A tyrosine on one of the target's helices sat in the middle of this binding site, offering both a ring to pack against and a hydroxyl for hydrogen bonds. The target was a STAS/SEC14 domain-containing protein from the PVC group, possibly a single domain of it, and the binder was a 120-residue nanobody. All structures and effects described here came from computation, and none was measured by experiment.

Target sequence: MRVTYNEEQRFIETSIIGLLDMEAVERGLVEMNTVMDRYDCRQVLYDLTQAELGLETHEIYFIPKLLKESGNMIVKRAVIFSPDDEQDMAFFETVAANQGLTVQIFTERKAALDWLLA

Starting nanobody: QVQLQESGGGLVQAGGSLRLSCAASGSTSGLFMMGWYRQAPGKEREQVAGIFDDGNTTYADSVKGRFTISRDNDTVYLQMNSLKPEDTAVYYCAAVIIIRGGGLSLPQYWGQGTQVTVSS

Modelled complex:
């Protein structure tokens, strides 16, 4: 997981290459909480286009609950995904919205940034 | 610490129905998901249906409209209607709990499986 902060536009960018399983999600959450606090920034772009989703349906369903319990309700998340992952990502977006999280999924970086920074 | 006991499998003619049951026992506080998987010979295990602690359900595309998952306390049921020979498999109950510290149980808890055979 690679994390950068864009000072000019004030967002955090996270890129994940390789396996994204539940252990990786949990580790990434701890790191992202630290980075968000360090930069006082709650706008995050997730680039999952090179990630291999290794998540079962119940794990995808659980992630919004985990985010909610960690106090991450105020975080705005744009997620860029590979078209091969559309089913899992659409399910995640629906569950996250039902939990009151601010999340939107995209196939293109420009659309993701336009939404994230609006 | 969770034990799962399946029942209700058997032999049925195509177009018929079966109802599977799975009773969870042991440390069942924190049950997050109960569900059904199946594995046919020479194939990978696949999810069939799941029911979550808030009552929401999921289904594999291949069984939507034919199968219904339901839950009564720590027992989950799978009503299987309009059965096809392609539904022939060993059906496994699975359960996931939220453990101390707020994570999910790993690995999932599994039953021993029950055979469903659909004859043409």
């Amino acid at each position: 997981m690679r994390v950068t902060y864009n000072e000019e536009q004030r967002f955090i960018e996270t890129s994940i290459i390789g396996l994204l399983d539940m252990e990786a999600v949990e580790r990434g959450l701890v790191e992202m909480n630290t980075v968000m606090d360090r930069y006082d920034c709650r706008q995050v772009l997730y680039d999952l286009t090179q990630a291999e989703l290794g998540l079962e349906t119940h794990e995808i369903y659980f992630i919004p609950k985990l985010l909610k319990e960690s106090g991450n309700m105020i975080v705005k998340r744009a997620v860029i995904f590979s078209p091969d992952d559309e089913q899992d990502m659409a399910f995640f977006e629906t569950v996250a919205a039902n939990q009151g999280l601010t999340v939107q999924i995209f196939t293109e970086r420009k659309a993701a940034l336009d939404w994230l920074l609006a | 610490q969770v034990q799962l006991q399946e029942s209700g499998g058997g032999l049925v003619q195509a177009g018929g129905s079966l109802r599977l049951s799975c009773a969870a026992s042991g440390s069942t506080s924190g049950l997050f998901m109960m569900g059904w998987y199946r594995q046919a010979p020479g194939k990978e295990r696949e999810q069939v249906a799941g029911i979550f602690d808030d009552g929401n359900t999921t289904y594999a595309d291949s069984v939507k409209g034919r199968f219904t998952i339901s839950r009564d306390n720590d027992t989950v049921y799978l009503q299987m209607n309009s059965l096809k020979p392609e539904d022939t498999a060993v059906y496994y109950c699975a359960a996931v709990i939220i453990i101390r510290g707020g994570g999910l149980s790993l690995p999932q808890y599994w039953g021993q499986g029950t055979q469903v055979t659909v004859s043409s």

Numbering runs sequentially along each chain and follows no antibody scheme. The tyrosine was the target's Tyr61, in a helical stretch with Thr57, His58, Glu59 and Phe62, and with Phe91 nearby on another helix. All three of the nanobody's CDR loops met this surface, as did its framework residue Gln47. Each mutant was built on the best design so far, called the parent, and compared with it. Mutations always refer to the nanobody.

The first mutant carried Gly103Tyr, at a CDR3 glycine that only brushed the target's Phe62. Mutant and parent were predicted to bind about equally well. The tyrosine could not be placed with confidence, so there was no sign that the added ring had found a partner. The starting design remained the parent.

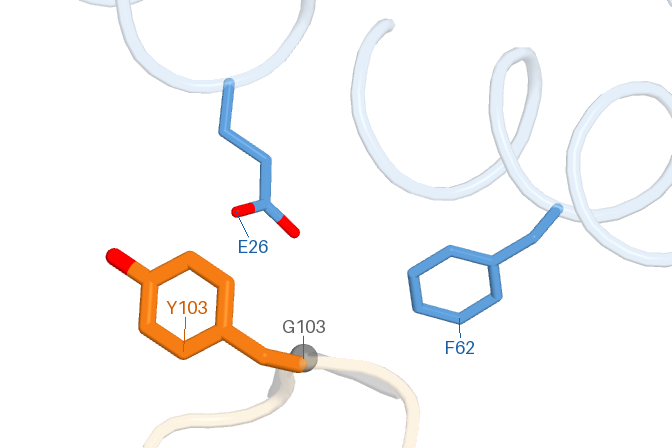
Gly103Tyr near the target's Glu26 and Phe62, with the old residue in gray, the new side chain in orange and target residues in blue. Only one of the repeated predictions is pictured each time, with dashes for its possible hydrogen bonds; the description keeps to bonds found in a majority of the models.

Met33Asn replaced a CDR1 methionine that packed against the target's His58. With this mutation, predicted affinity slipped. No reliable pose emerged, but a short, polar amide would plausibly cover the histidine ring less well than a long, flexible methionine. Met33 stayed.

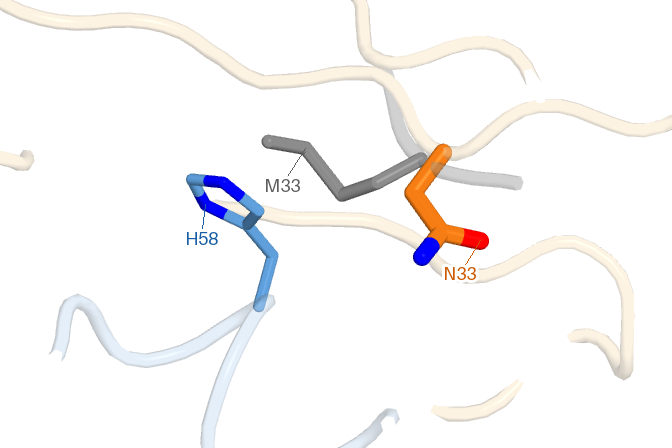
Met33Asn beside the target's His58, with the mutant laid onto the parent's pose.

Asp54Glu and Leu106Arg were made together. In CDR2, Asp54 hydrogen-bonded to the target's Tyr61 and packed on it, while Leu106 in CDR3 grazed the target's Glu59. The mutant's computed affinity decreased, and its pose was uncertain. The longer acid may have overshot the tyrosine, or the arginine may have fitted poorly despite the nearby negative charge. The two effects could not be separated, and neither mutation was kept.

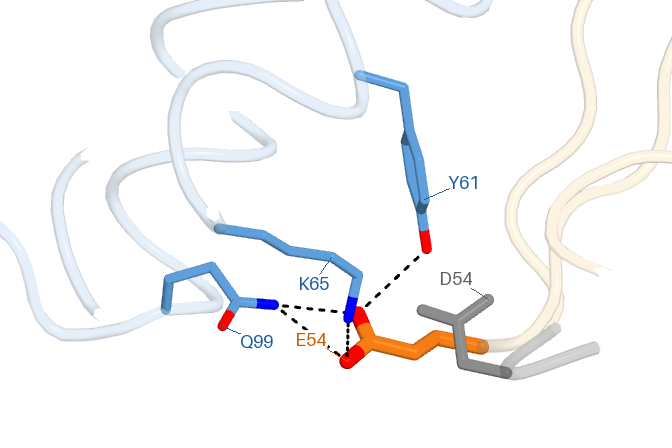
Asp54Glu with the target's Tyr61, Lys65 and Gln99.

Phe32Leu came paired with Val96Ser. Phe32 in CDR1 lay against the target's His58, Tyr61 and Phe62, and Val96 in CDR3 also rested on that histidine. Engineered into the parent, the pair loosened predicted binding. The model gave no dependable arrangement. Both mutations trimmed nonpolar surface around the target's His58, but either might have caused the loss, and both were dropped.

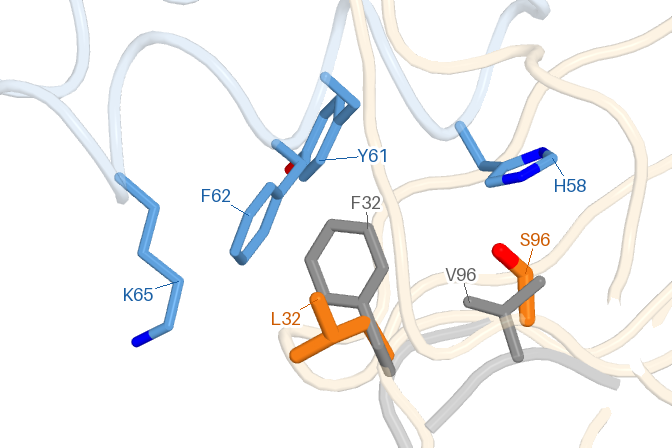
Phe32Leu and Val96Ser, laid onto the parent's pose, with the target's His58, Tyr61, Phe62 and Lys65.

Phe32Met and Phe52Met exchanged two rings for flexible chains. Phe32 in CDR1 and Phe52 in CDR2 both packed on the target's His58 and Tyr61, with Phe32 also reaching its Phe62. Modelled binding was impaired, and the complex had no trustworthy pose. Methionine kept the hydrophobic character, so shape or rigidity probably mattered at one or both positions. The parent was retained.

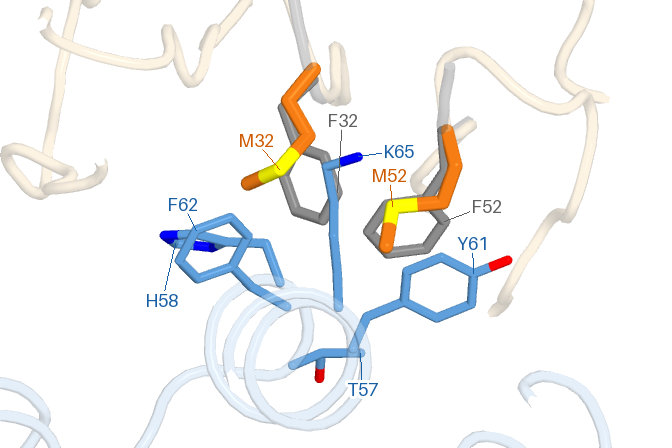
Phe32Met and Phe52Met, laid onto the parent's pose, with the target's Thr57, His58, Tyr61, Phe62 and Lys65.

Gly103Phe put another ring on the CDR3 glycine at the edge of the target's Phe62. Predicted binding was about flat against the parent. The phenylalanine made no lasting contact with the target. Elsewhere, the nanobody's Asp54 and Arg100 formed salt bridges with the target's Lys65 and Glu69, respectively, while its Thr58 came off the target's Thr57. Like tyrosine, this ring seemed to be tolerated without being useful, and the glycine stayed.

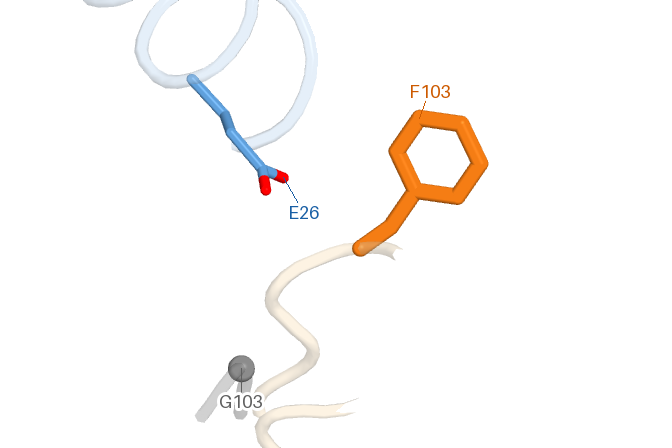
Gly103Phe near the target's Glu26, with the parent laid onto the mutant's pose.

Asn56Leu replaced a CDR2 asparagine that both hydrogen-bonded to the target's Tyr61 and packed against it. This mutant was predicted to bind more tightly than the parent. Leucine gave up the hydrogen bond but kept the packing and extended it to the target's Phe91. The nanobody's Phe52 also reached that phenylalanine, its Asp53 gained a hydrogen bond to the target's Tyr61, and its Leu106 settled on the target's His58. A nonpolar side chain likely suited the space between the two aromatic rings, with a neighbor supplying the polar contact instead. The mutant became the parent.

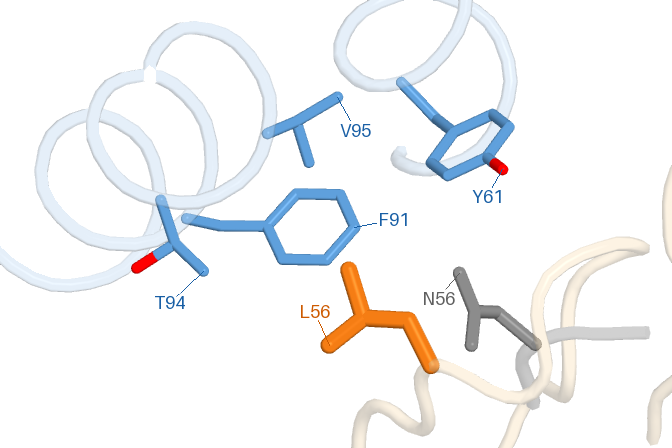
Asn56Leu among the target's Tyr61, Phe91, Thr94 and Val95.

Phe52His changed the CDR2 ring that now touched the target's Thr57, His58, Tyr61 and Phe91. With histidine there, predicted affinity fell steeply, and the binder could not be positioned confidently. A flat ring was apparently not enough when it was smaller and more polar. Phe52 was retained.

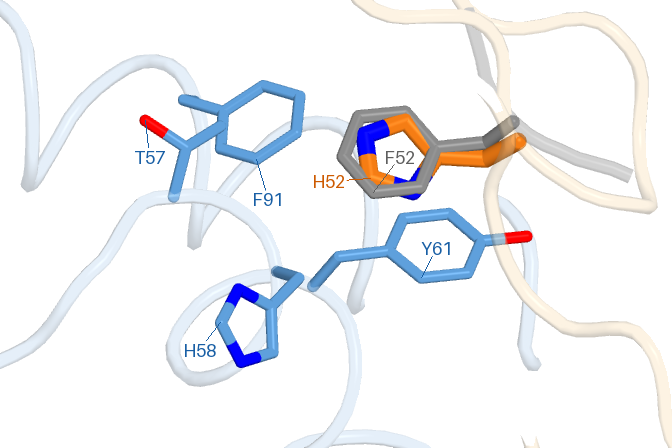
Phe52His with the target's Thr57, His58, Tyr61 and Phe91.

Leu56Pro was combined with Gln108Tyr. Leu56 packed on the target's Tyr61 and Phe91, whereas Gln108 in CDR3 by then only skimmed the target's Glu56 and His58. The mutant's computed affinity decreased sharply, with no credible pose. Proline could have shortened the hydrophobic reach and distorted CDR2, although a clash from the tyrosine could not be excluded. Both were discarded.

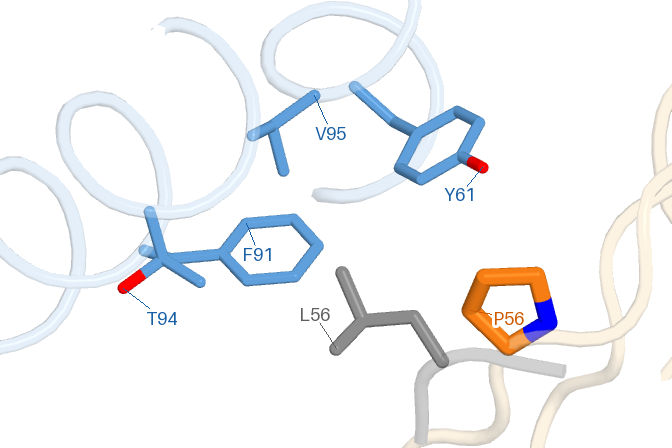
Leu56Pro with the target's Tyr61, Phe91, Thr94 and Val95.

Phe52Gln put a flexible amide in place of the ring lying against the target's Thr57, His58, Tyr61 and Phe91. The mutation greatly loosened predicted binding. Its contacts were unresolved, but burying an amide among aromatic rings would probably cost solvation while returning little packing. The parent stood.

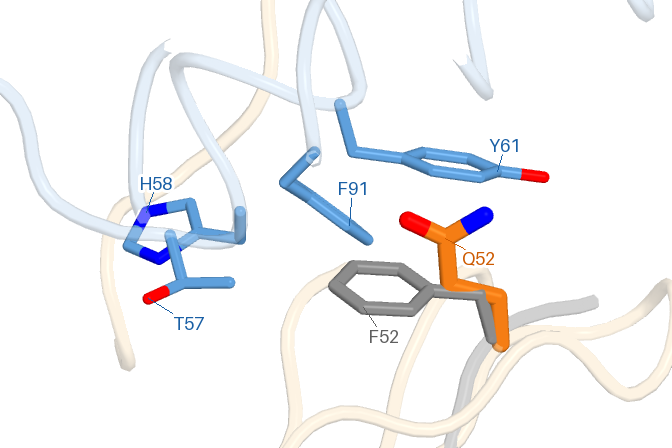
Phe52Gln, laid onto the parent's pose, with the target's Thr57, His58, Tyr61 and Phe91.

Thr58Leu enlarged a CDR2 residue that packed on the target's Thr57 and Phe91. In the model, binding was impaired. Leucine kept both partners, but the nanobody's Gln47 lost its hydrogen bond to the target's Thr57, and its Phe52 stopped packing on that threonine. The nanobody's Tyr37 also lost a hydrogen bond to the target's Glu56, while its Arg100 gained a salt bridge to the target's Glu69. The extra length may have pushed the neighboring contacts apart, and the mutation was left behind.

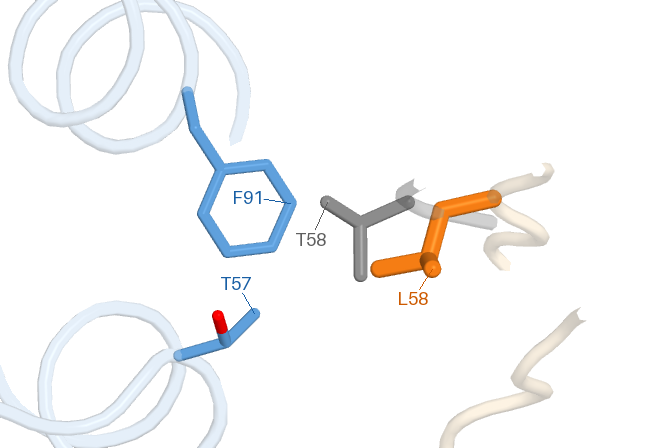
Thr58Leu beside the target's Thr57 and Phe91.

Thr58Val and Ile98Val were introduced together. Thr58 rested on the target's Thr57 and Phe91, while Ile98 in CDR3 no longer held a stable contact in this parent. Predicted binding went up. Val58 packed on the target's Phe91 and Val98 on its Phe62, although the hydrogen bond from the nanobody's Tyr37 to the target's Glu56 was lost. Valine at 58 kept threonine's size and branching while swapping a hydroxyl for a methyl, which may have suited the aromatic neighbor. Neither mutation was tested alone, so the gain belonged to the pair, and both entered the parent.

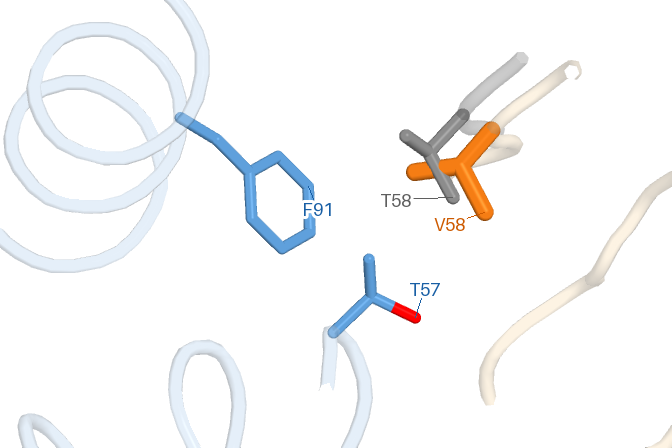
Thr58Val beside the target's Thr57 and Phe91.

Phe52Val was paired with Gly103Glu, shrinking the residue that contacted the target's Thr57, His58, Tyr61 and Phe91 and adding a charge at the fringe of its Phe62. The mutant was predicted to bind far more weakly than the parent, and no pose was convincing. Losing the ring seemed the likelier cause, given the earlier results at 52, but the glutamate may have contributed. Neither was carried forward.

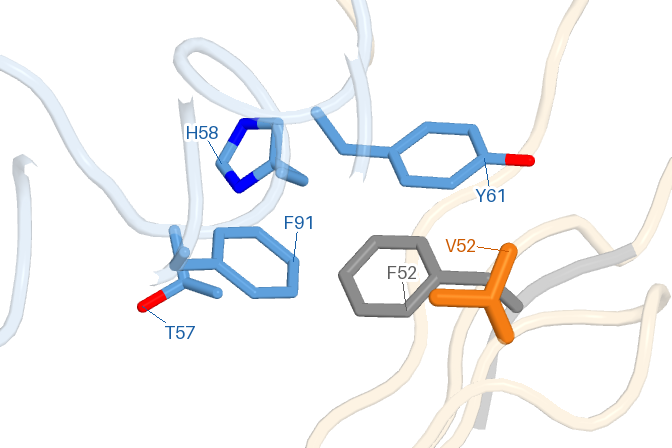
Phe52Val with the target's Thr57, His58, Tyr61 and Phe91.

Phe52Ile offered a larger branched side chain to the same patch of the target, Thr57, His58, Tyr61 and Phe91. Predicted affinity dropped. The binder shifted, leaving isoleucine in only faint contact with the target's Val95 and Gln99. The nanobody's Met33 and Gln47 now engaged the target's Tyr61, and its Leu56 met the target's Asn98. Meanwhile its Phe32 left the target's His58, and the hydrogen bonds from its Gln47 and Asp53 to the target's Thr57 and Tyr61 broke. This suggested that the phenyl ring helped fix the whole pose, and it was kept.

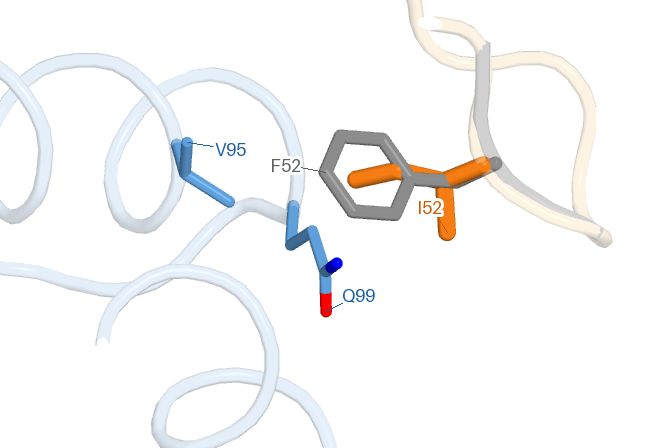
Phe52Ile near the target's Val95 and Gln99, with the parent laid onto the mutant's pose.

Phe52Asn and Asp53Glu altered adjacent CDR2 residues, the ring packed on the target's Thr57, His58, Tyr61 and Phe91 and an acid hydrogen-bonded to that tyrosine. Computed affinity decreased greatly, and the placement was unreliable. A small amide probably could not fill in for the ring, while the glutamate's own effect remained unknown. The parent was unchanged.

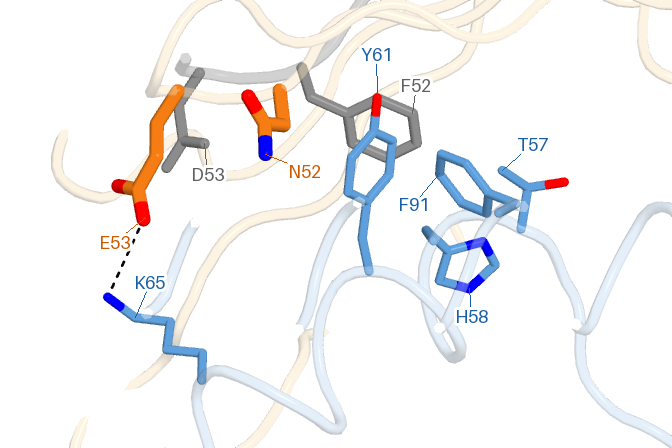
Phe52Asn and Asp53Glu with the target's Thr57, His58, Tyr61, Lys65 and Phe91.

Phe32Ile replaced the CDR1 ring that packed on the target's His58, Tyr61 and Phe62. Engineered into the parent, it tightened predicted binding by a large margin. Isoleucine packed only on the target's Tyr61. The nanobody's Gln47 gained packing on the target's Thr57, and its Leu56 moved from the target's Tyr61 to Thr94. These contacts did not readily explain so large a gain, though a compact, beta-branched residue may have let the surfaces seat better. Leucine and methionine had been tried here only alongside other mutations and on an earlier parent, so they offered no clean comparison. This mutant became the parent.

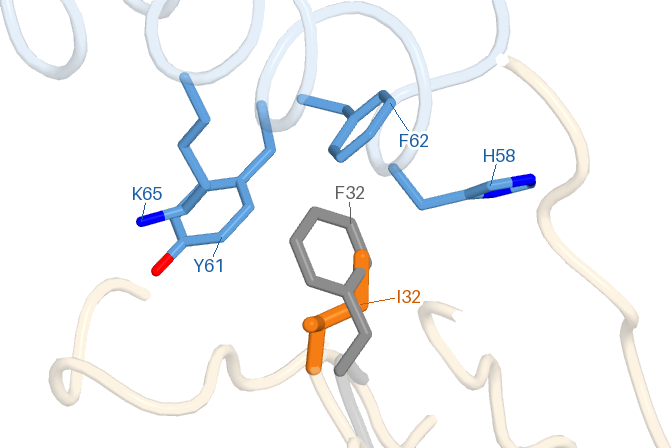
Phe32Ile with the target's His58, Tyr61, Phe62 and Lys65.

Phe52Leu placed another aliphatic residue where the ring met the target's Thr57, His58, Tyr61 and Phe91. Modelled binding was severely impaired. Of those partners, leucine kept only Tyr61. The nanobody's Gln47 stopped packing on the target's Thr57, and its Leu104 left the target's Met22 and Glu26 for Phe62. A salt bridge between the nanobody's Arg100 and the target's Glu69 reappeared without making up the loss. Leucine evidently could not span the patch as the broad ring did, and it was not adopted.

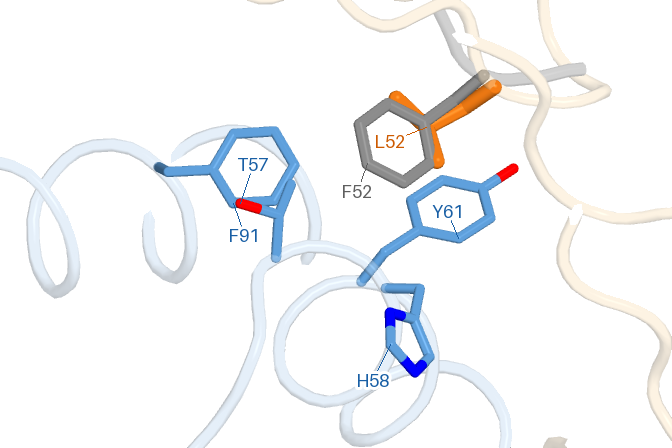
Phe52Leu with the target's Thr57, His58, Tyr61 and Phe91.

The best design overall carried Phe32Ile, Asn56Leu, Thr58Val and Ile98Val. It was predicted to bind far better than the starting nanobody, with a confidently modelled interface.

Final nanobody: QVQLQESGGGLVQAGGSLRLSCAASGSTSGLIMMGWYRQAPGKEREQVAGIFDDGLTVYADSVKGRFTISRDNDTVYLQMNSLKPEDTAVYYCAAVIVIRGGGLSLPQYWGQGTQVTVSS

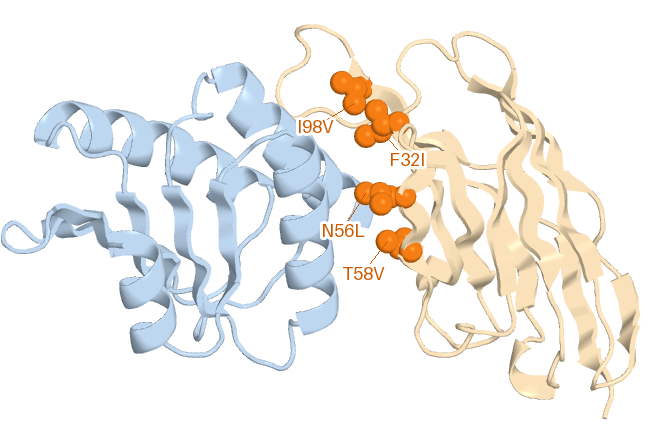
The whole final complex, with the target in pale blue, the nanobody in pale orange and the side chains that differ from the start as orange spheres.

The predictions favored a binder anchored by phenylalanine at 52, spanning the target's Thr57, His58, Tyr61 and Phe91. Around it they favored modest hydrophobic side chains: Ile32 on the target's Tyr61, Leu56 on its Phe91 and Thr94, and, as a pair, Val58 on its Thr57 and Phe91 with Val98 on its Phe62. The nanobody's Met33, Val96 and Leu106 covered the target's His58, and its Leu104 reached the target's Met22, Glu26 and Leu66. Hydrogen bonds ran from the nanobody's Asp53 and Asp54 to the target's Tyr61, from its Gln47 to the target's Thr57, and from its Tyr59 backbone to the target's Gln87, though none was tested in isolation.

The predictions disfavored every replacement tried for the binder's Phe52, whether polar or aliphatic, as well as asparagine at 33 and the longer leucine at 58. Rings at 103 added nothing, and the salt bridge to the target's Glu69 never accompanied an improvement. What the modelled site rewarded was closely fitted nonpolar packing around one phenyl ring, with polar partners kept for the hydroxyls of the target's Tyr61 and Thr57.